Editing a nanobody against a glycosyltransferase 61 domain

A tryptophan on a short helical stretch marks this site on the target, a glycosyltransferase 61 catalytic domain-containing protein from flowering plants (Mesangiospermae). A second tryptophan and a pair of tyrosines lie nearby. All structures and binding outcomes here come from computation, not measurement.

Target sequence: MAPTNLGEIANQKPRLALLLRNGSRSLENEGEVVAMAEEMGFAVEVMRPEKTTELAAIYMVLNRSEVMLGVHGAAMTHFLFMRPGSVFVQIIPIGTEWASETYYGAPARRMGLRYISYKVKAEESSLWKEYGKEHPVVREPGTINARGWEETKRVYLDRQNVRLDLGRFRRTMDRVRRYLESRRPEKVEEEERN

Starting nanobody: EVQLVESGGGLVQPGGSLRLSCTTSTSLARLYAVGWYRQAPGKQRELVASIANDGVPYYADSMKGRFTISRDNARNTVFLEMNNLTTEDTAVYYCNAERVDRRLNGFNYWGQGTQVTVSS

Backbone model:
């Protein structure tokens, strides 16, 4: 019974790359999210890419990571650097579902990633405080989207931020953790023997 | 690079109806939204109705109840049903398609327009 490989022995924690944004659609409780992910057993690496960030640096972090996590935005295109079988979790603010799925979710699945969408609820969005729970911006974002891209951008892309409900988000991350646990070489090797 | 072909315009008496069609050169699923604008002589172009790729419509307030927008994904066509027309509805009607790229930039494409004339 040989060990699976030396790299796995040295790196027992799955690596999670958290891609943070500069400006709109920020993750307001990013520190709590990092703390929770670390408590759950992830080795968290935080990135805040800028226009000047070298692509190679982003590649090196993502290609070695088992999980990519971020809020919807153009930086989600970096899912292309993940290895097949890795997990991509996209936090999807209210009113941004079409672009999230079309440009990042569906392509990630086709590339062989485990794609998980986390659809933000009203209470997790800054829009709830701004417009109220019953306003169409919050309750029926499709009606705002139908006004055109400029209105969608103004309301949902440029001015919205998110604060995750940790209890709710933990359930998503539990699924991620269990998926990764089921793929560990030691566990797979044991199951194959039985 | 999205081409739009409008049809269905013409001359109609007050109280009448018309159905406008806009056929797109690309799949409606690849478009963010398709809509209808109109421009009467001496006025600015105004939105009439739009329909997002999830099928949710939007109507300008003055058009509600009289106009219906719909889509047929299989034929890449968006329709505007116009009922109870008045002379105030006389205008050139333009189809507009919006595409959003992977960088989340929006692009607008326009048809050549189709004339609607409401006259006795």
């Amino acid at each position: 019974m040989a060990p699976t490989n030396l790299g796995e022995i040295a790196n027992q924690k799955p690596r999670l790359a958290l891609l943070l944004r500069n400006g709109s659609r920020s993750l307001e409780n990013e520190g709590e999210v990092v703390a929770m992910a670390e408590e759950m057993g992830f080795a968290v690496e935080v990135m805040r890419p800028e226009k000047t960030t070298e692509l190679a640096a982003i590649y090196m972090v993502l290609n070695r990571s088992e999980v990519m996590l971020g809020v919807h935005g153009a930086a989600m295109t970096h899912f292309l650097f993940m290895r097949p079988g890795s997990v991509f979790v996209q936090i999807i603010p209210i009113g941004t579902e079409w672009a999230s799925e079309t440009y990042y979710g569906a392509p990630a699945r086709r590339m062989g990633l485990r794609y998980i969408s986390y659809k933000v609820k009203a209470e997790e969005s800054s829009l709830w405080k701004e417009y109220g729970k019953e306003h169409p911006v919050v309750r029926e974002p499709g009606t705002i989207n139908a006004r055109g891209w400029e209105e969608t951008k103004r309301v949902y892309l440029d001015r919205q931020n998110v604060r995750l409900d940790l209890g709710r988000f933990r359930r998503t991350m539990d699924r991620v953790r269990r998926y990764l646990e089921s793929r560990r070489p030691e566990k797979v090797e044991e199951e194959e023997r039985n | 690079e999205v081409q739009l072909v409008e049809s269905g315009g013409g001359l109609v008496q007050p109280g009448g109806s018309l159905r406008l069609s806009c056929t797109t050169s690309t799949s409606l699923a690849r478009l963010y939204a398709v809509g209808w604008y109109r421009q009467a002589p001496g006025k600015q172009r105004e939105l009439v109705a739009s329909i997002a790729n999830d099928g949710v419509p939007y109507y300008a307030d003055s058009m509600k109840g009289r106009f219906t927008i719909s889509r047929d994904n299989a034929r890449n066509t968006v329709f505007l049903e116009m009922n109870n027309l008045t002379t105030e509805d006389t205008a050139v009607y333009y189809c507009n398609a919006e595409r959003v790229d992977r960088r989340l930039n929006g692009f607008n494409y326009w048809g050549q327009g189709t004339q609607v004339t409401v006259s006795s």

Numbering runs sequentially along each chain, not by an antibody scheme. The helical tryptophan is target W149, within the segment from G142 to T152; the other aromatics are target W98, Y103 and Y104. Each step edits the nanobody and is compared with the reference, the best design so far.

Step 1. Y32→L + V56→Q is predicted to weaken binding. In CDR1, binder Y32 sits among target W98, N145, G148, W149 and T152, hydrogen bonding to N145 and T152. Leucine gives up those bonds and no longer reaches T152, suggesting that it underfills the space. In CDR2, Q56 meets target G142 and T143 as valine does. The starting design remains the reference.

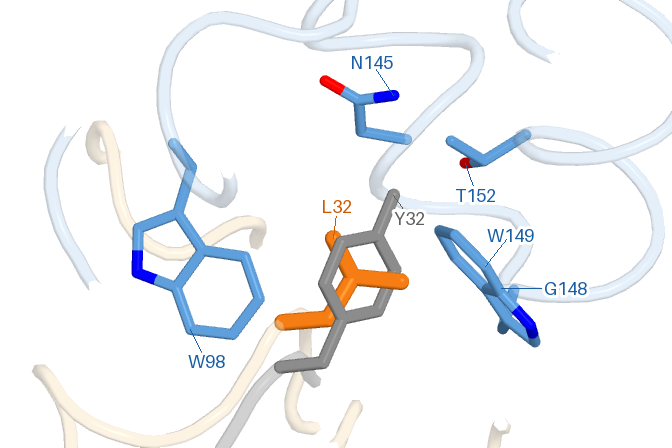
Y32→L beside target W98, N145, G148, W149 and T152, with the old side chain gray, the new one orange and target residues blue. Only one of the repeated predictions is pictured each time, with dashes for its possible hydrogen bonds; the discussion ignores those that don't recur across predictions.

Step 2. Y32→F + V56→S is predicted to strengthen binding. Phenylalanine also gives up the hydrogen bonds but keeps all of tyrosine's packing, so the ring appears to matter more than the hydroxyl. S56 still touches target G142 and T143, and the backbone of binder A29 gains a hydrogen bond to target W98. Either edit could be responsible, and both carry into the new reference.

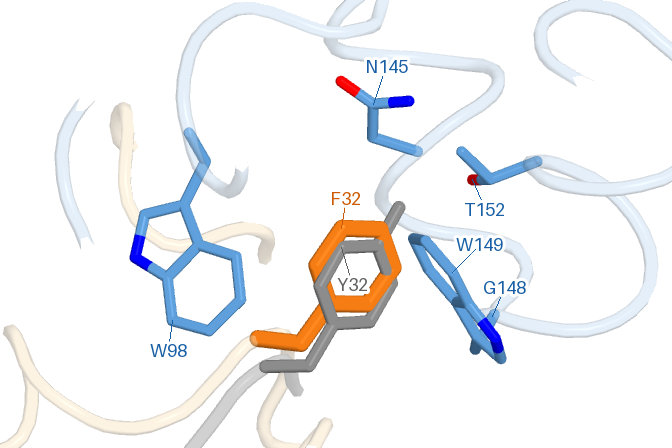
Y32→F among target W98, N145, G148, W149 and T152.

Step 3. S56→W + V100→L + N105→S is predicted to destabilize the complex severely. The nanobody shifts, and W56 lands on target M111. In CDR3, V100 packs on target W98 and W149 and bonds through its backbone to Y103, whereas L100 holds no lasting contact. S105 loses a marginal touch, and binder L104 loses its backbone hydrogen bond to target W149. Added bulk may displace the loops. The reference stands.

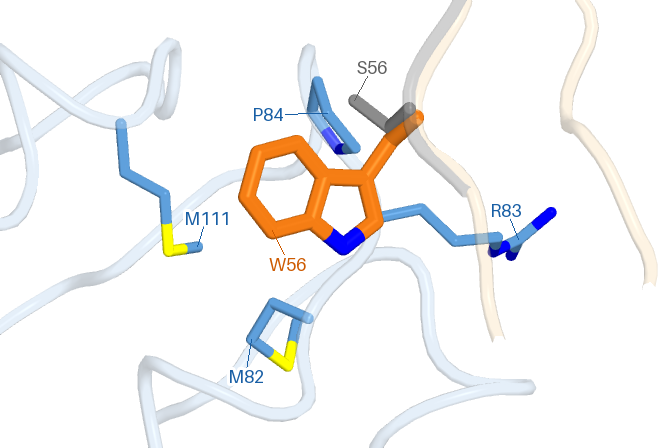
S56→W near target M82, R83, P84 and M111, with the old binder laid onto the new pose.

Step 4. F32→T + A52→V + N105→M makes the nanobody much less likely to bind, by the model. No reliable pose emerges to explain why. Threonine plausibly leaves the ring's space empty, while valine may crowd target N145 and A146, where CDR2's A52 rests. The edits are dropped.

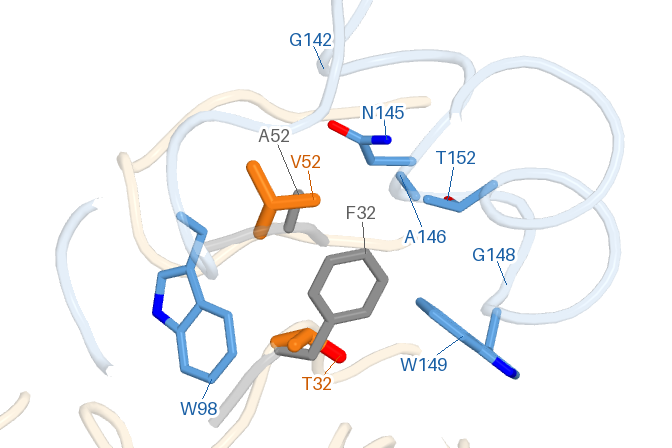
F32→T and A52→V with target W98, G142, N145, A146, G148, W149 and T152.

Step 5. A29→F + R30→G + S56→V is predicted to impair binding greatly. The model cannot place this variant with confidence. Valine at 56 is accommodated in the starting design, so suspicion falls on the CDR1 edits, which alter the loop where it meets target W98. None is kept.

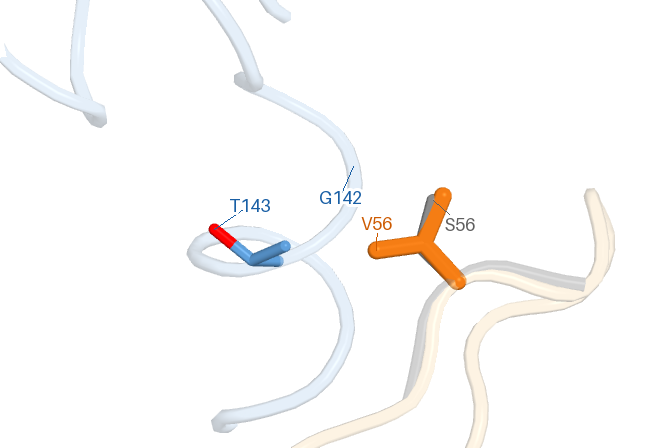
S56→V beside target G142 and T143, with the variant laid onto the earlier design's pose.

Step 6. With N53→L + V100→W + G106→M, the modelled interaction gets much weaker. L53 keeps asparagine's contact with target W98, and M106 now presses on target W149. Binder W100 reaches target A99 and Y103 but leaves W149, and binder L104 again loses its backbone bond there. Larger side chains may push CDR3 out of position. The reference is unchanged.

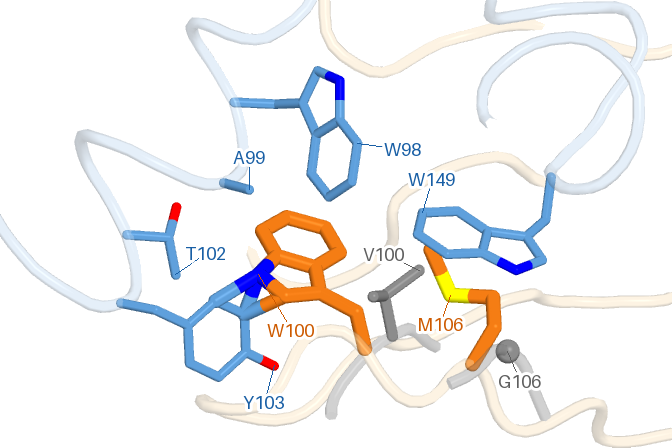
V100→W and G106→M with target W98, A99, T102, Y103 and W149.

Step 7. A33→V + P57→I + R102→Y is predicted to stabilize the complex. V33 packs on target A146, where alanine only grazes N145. Y102 retains arginine's packing on target Y103 and backbone bond to Y104, and I57 stays peripheral. Better nonpolar filling and ring-on-ring contact may outweigh a few losses, including binder A29's hydrogen bond, though no edit is isolated. All three enter the reference.

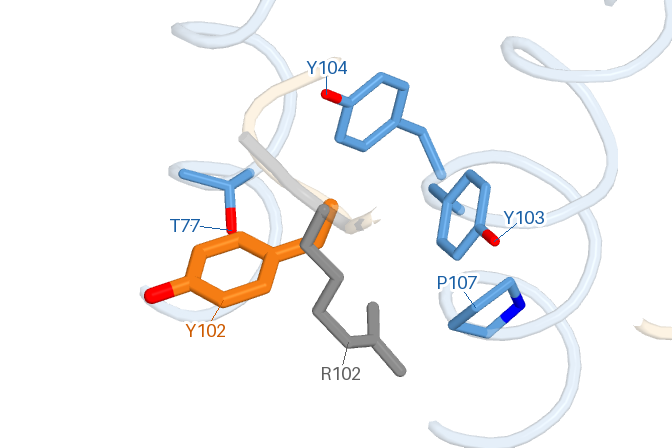
R102→Y near target T77, Y103, Y104 and P107.

Step 8. F32→R + Y102→L + R103→G is predicted to weaken binding sharply. R32 hydrogen bonds to target N145, G148 and T152 but packs only on the tryptophans. Those bonds may not repay the cost of burying a charge. Binder L102 keeps tyrosine's contacts, and binder G103 remains marginal to target A74. The reference holds.

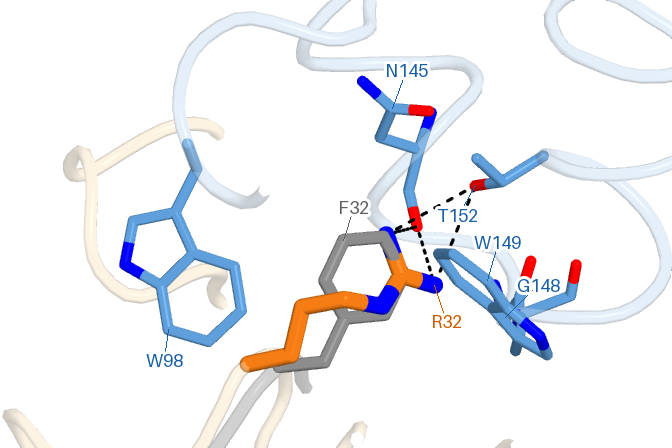
F32→R among target W98, N145, G148, W149 and T152.

Step 9. After F32→T + Y58→E + L104→F, the design is far less likely to bind, by the model. No dependable pose is found. The edits replace binder F32's ring, Y58's packing on target A146 and R147, and L104's fit against target H72, G73 and W149. Any could be the cause, and all are discarded.

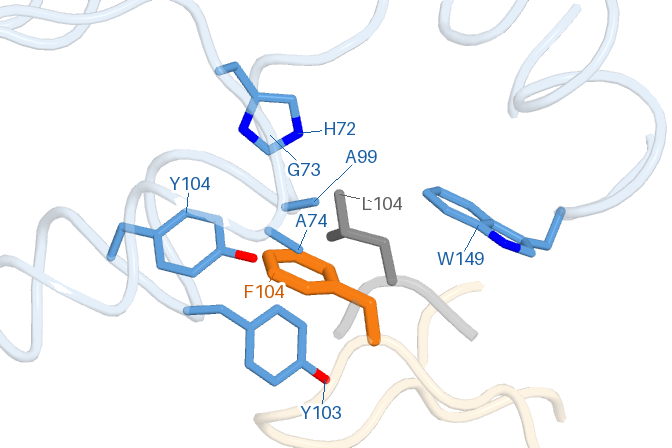
L104→F near target H72, G73, A74, A99, Y103, Y104 and W149, with the variant laid onto the earlier design's pose.

Step 10. S50→P + S56→V + V100→A is predicted to impair binding severely. The pose is too uncertain to read. Proline cannot supply binder S50's hydrogen bond to the backbone of target A146, and alanine probably underfills valine's place among target W98, Y103 and W149. The reference stays.

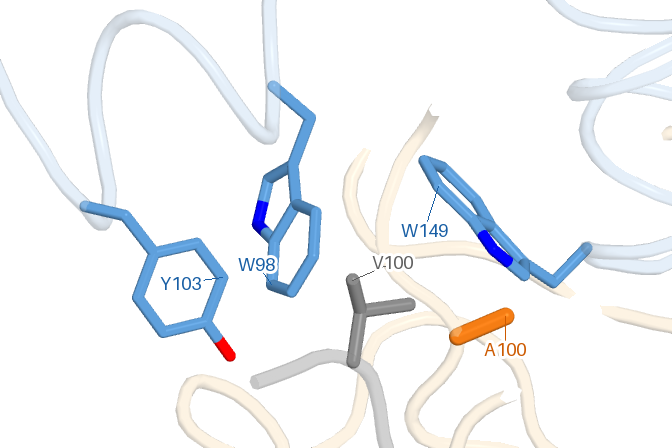
V100→A with target W98, Y103 and W149, the variant laid onto the earlier design's pose.

Step 11. I57→P + E98→N + Y102→W leaves predicted binding about the same. Binder N98 loses glutamate's packing on target G148 but preserves its hydrogen bond to the W149 backbone. W102 keeps tyrosine's contacts and adds target T77, while P57 stays at the edge. These positions appear tolerant, but the edits are not adopted.

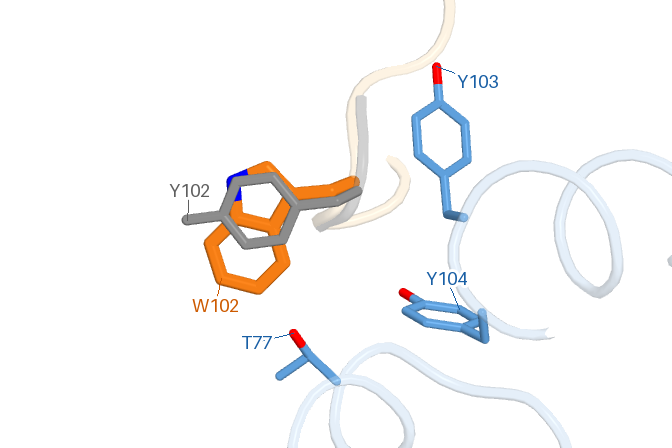
Y102→W beside target T77, Y103 and Y104.

Step 12. With L31→F + F32→W, the modelled interaction gets weaker. Binder W32 retains most of phenylalanine's neighbours but loses target G148, and binder V100 comes away from target W98. F31 loses leucine's faint contact. The larger ring at 32 may fit less closely. The reference is retained.

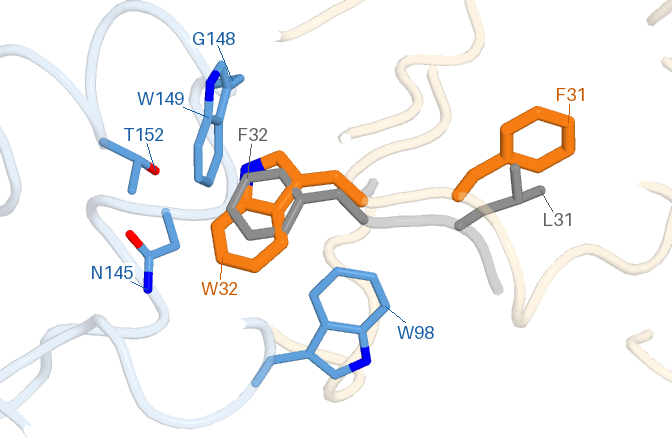
F32→W and L31→F with target W98, N145, G148, W149 and T152.

Step 13. V33→Q + A52→I + E98→F is predicted to destabilize the complex greatly. Q33 only brushes target A146, while I52 spreads onto G142 and N145. Binder F98 cannot make glutamate's hydrogen bond, and binder N53 and L104 lose theirs to target W98 and W149, respectively. Extra bulk may hold the nanobody off the helix. Nothing carries forward.

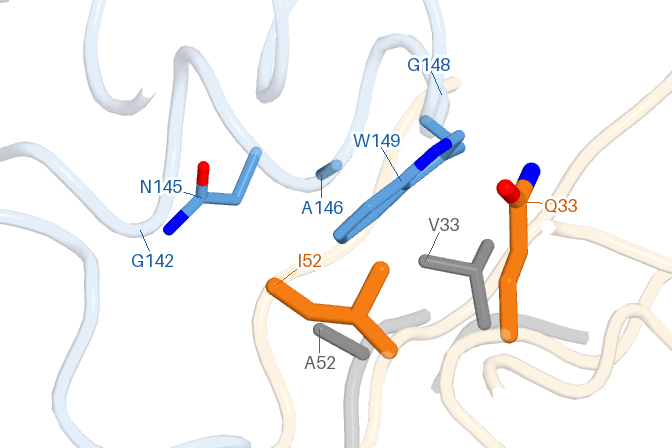
V33→Q and A52→I with target G142, N145, A146, G148 and W149.

Step 14. N53→I + V100→M is predicted to weaken binding. I53 packs on target W98 but lacks asparagine's hydrogen bond to it. M100 trades packing on target W98 and Y103 for A99. Binder F32 and L104 both lose contacts with target W149, suggesting that the disturbance spreads. The reference stands.

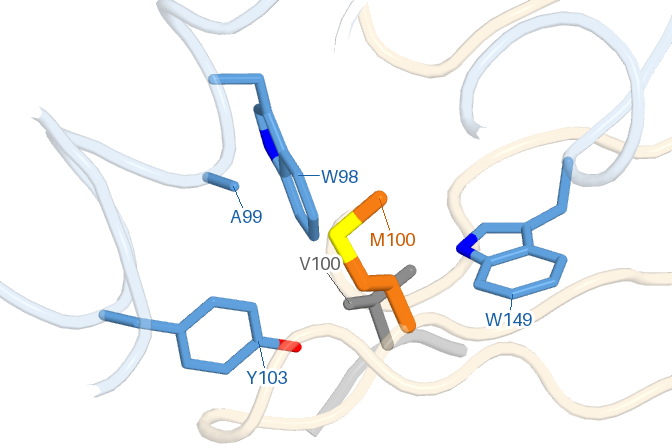
V100→M among target W98, A99, Y103 and W149.

Step 15. With I57→P + E98→Q + F107→Y, the modelled interaction is essentially unchanged. Binder Q98 still packs on target G148 and bonds to the W149 backbone, so glutamate's charge seems dispensable. P57 remains peripheral, and neither ring at 107 engages the target. The reference keeps its place.

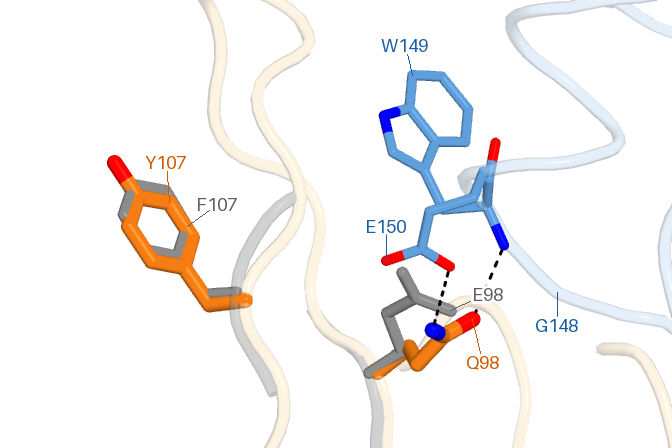
E98→Q and F107→Y with target G148, W149 and E150.

Step 16. L31→P + S50→E makes binding far less likely, by the model. No credible pose results. Glutamate is longer than serine and cannot donate its hydrogen bond to the target A146 backbone, while proline may distort CDR1. Both edits are dropped.

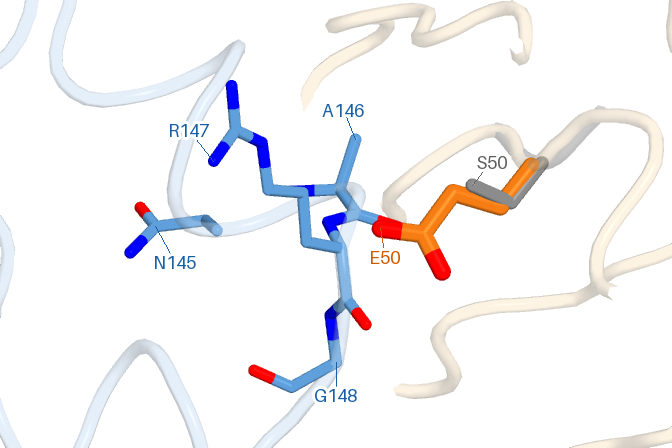
S50→E near target N145, A146, R147 and G148, with the variant laid onto the earlier design's pose.

Step 17. A52→W + G106→L is predicted to impair binding drastically. The placement is again unreliable. Binder A52 lies against target A146 and binder G106 skims target W149, so both probably have little spare room, consistent with earlier enlargements there. The reference is unchanged.

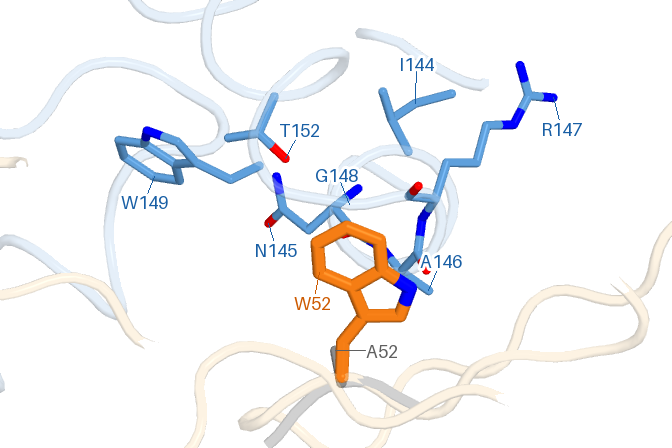
A52→W near target I144 through W149 and T152, with the variant laid onto the earlier design's pose.

Step 18. L31→Y + E98→W + R99→E has little effect on predicted binding. The binder's new W98 loses glutamate's hydrogen bond but packs on target G148, W149 and E150, which may compensate. Y31 remains marginal, and position 99 stays clear of the target. The edits are not kept.

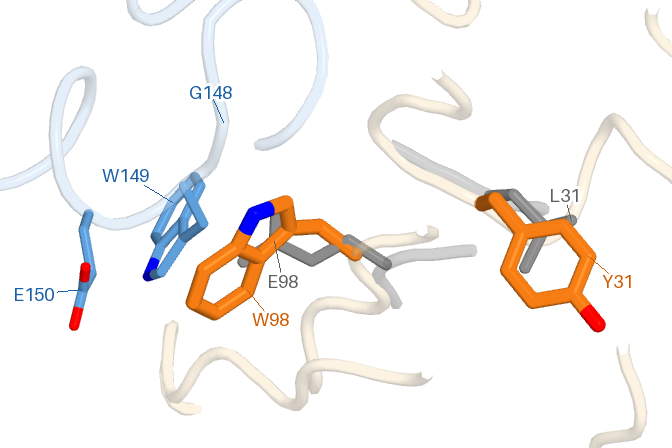
E98→W and L31→Y with target G148, W149 and E150.

The best design is the reference from step 7, carrying Y32→F + A33→V + V56→S + P57→I + R102→Y. Its interface is confidently modelled, and it is predicted to bind far better than the start.

Final nanobody: EVQLVESGGGLVQPGGSLRLSCTTSTSLARLFVVGWYRQAPGKQRELVASIANDGSIYYADSMKGRFTISRDNARNTVFLEMNNLTTEDTAVYYCNAERVDYRLNGFNYWGQGTQVTVSS

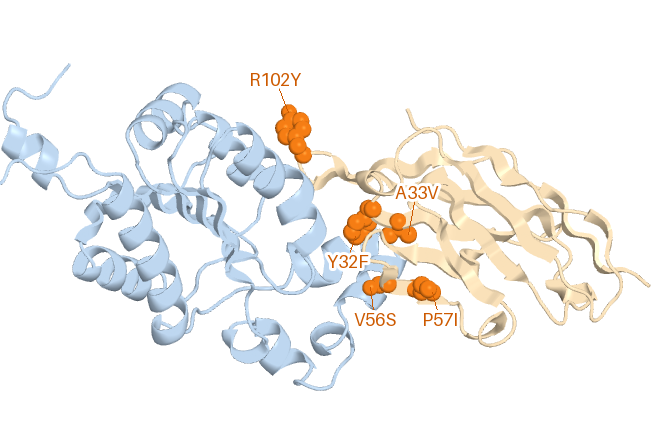
The whole final complex, with the target pale blue, the binder pale orange and side chains that differ from the start as orange spheres.

The predictions favor a close fit around target W98 and W149. Binder position 32 does best with phenylalanine, and position 100 with compact, branched valine. L104 packs on target H72, G73 and W149, and its backbone bond to W149 is missing from several poorer variants. Along the target's G142 to R147 segment, the favored binder has valine at 33, a hydrogen-bonding serine at 50, small residues at 52 and 56, and tyrosine at 58. Binder N53 supplies a polar contact to target W98, and an aromatic at binder 102 suits target Y103. Binder positions 57, 98, 99 and 107 allow some variety.

Because edits come in groups, these preferences are inferences. The predictions argue against a small, charged or oversized residue at binder 32, resizing V100, replacing S50 with proline or glutamate, and adding bulk at 52 or 106.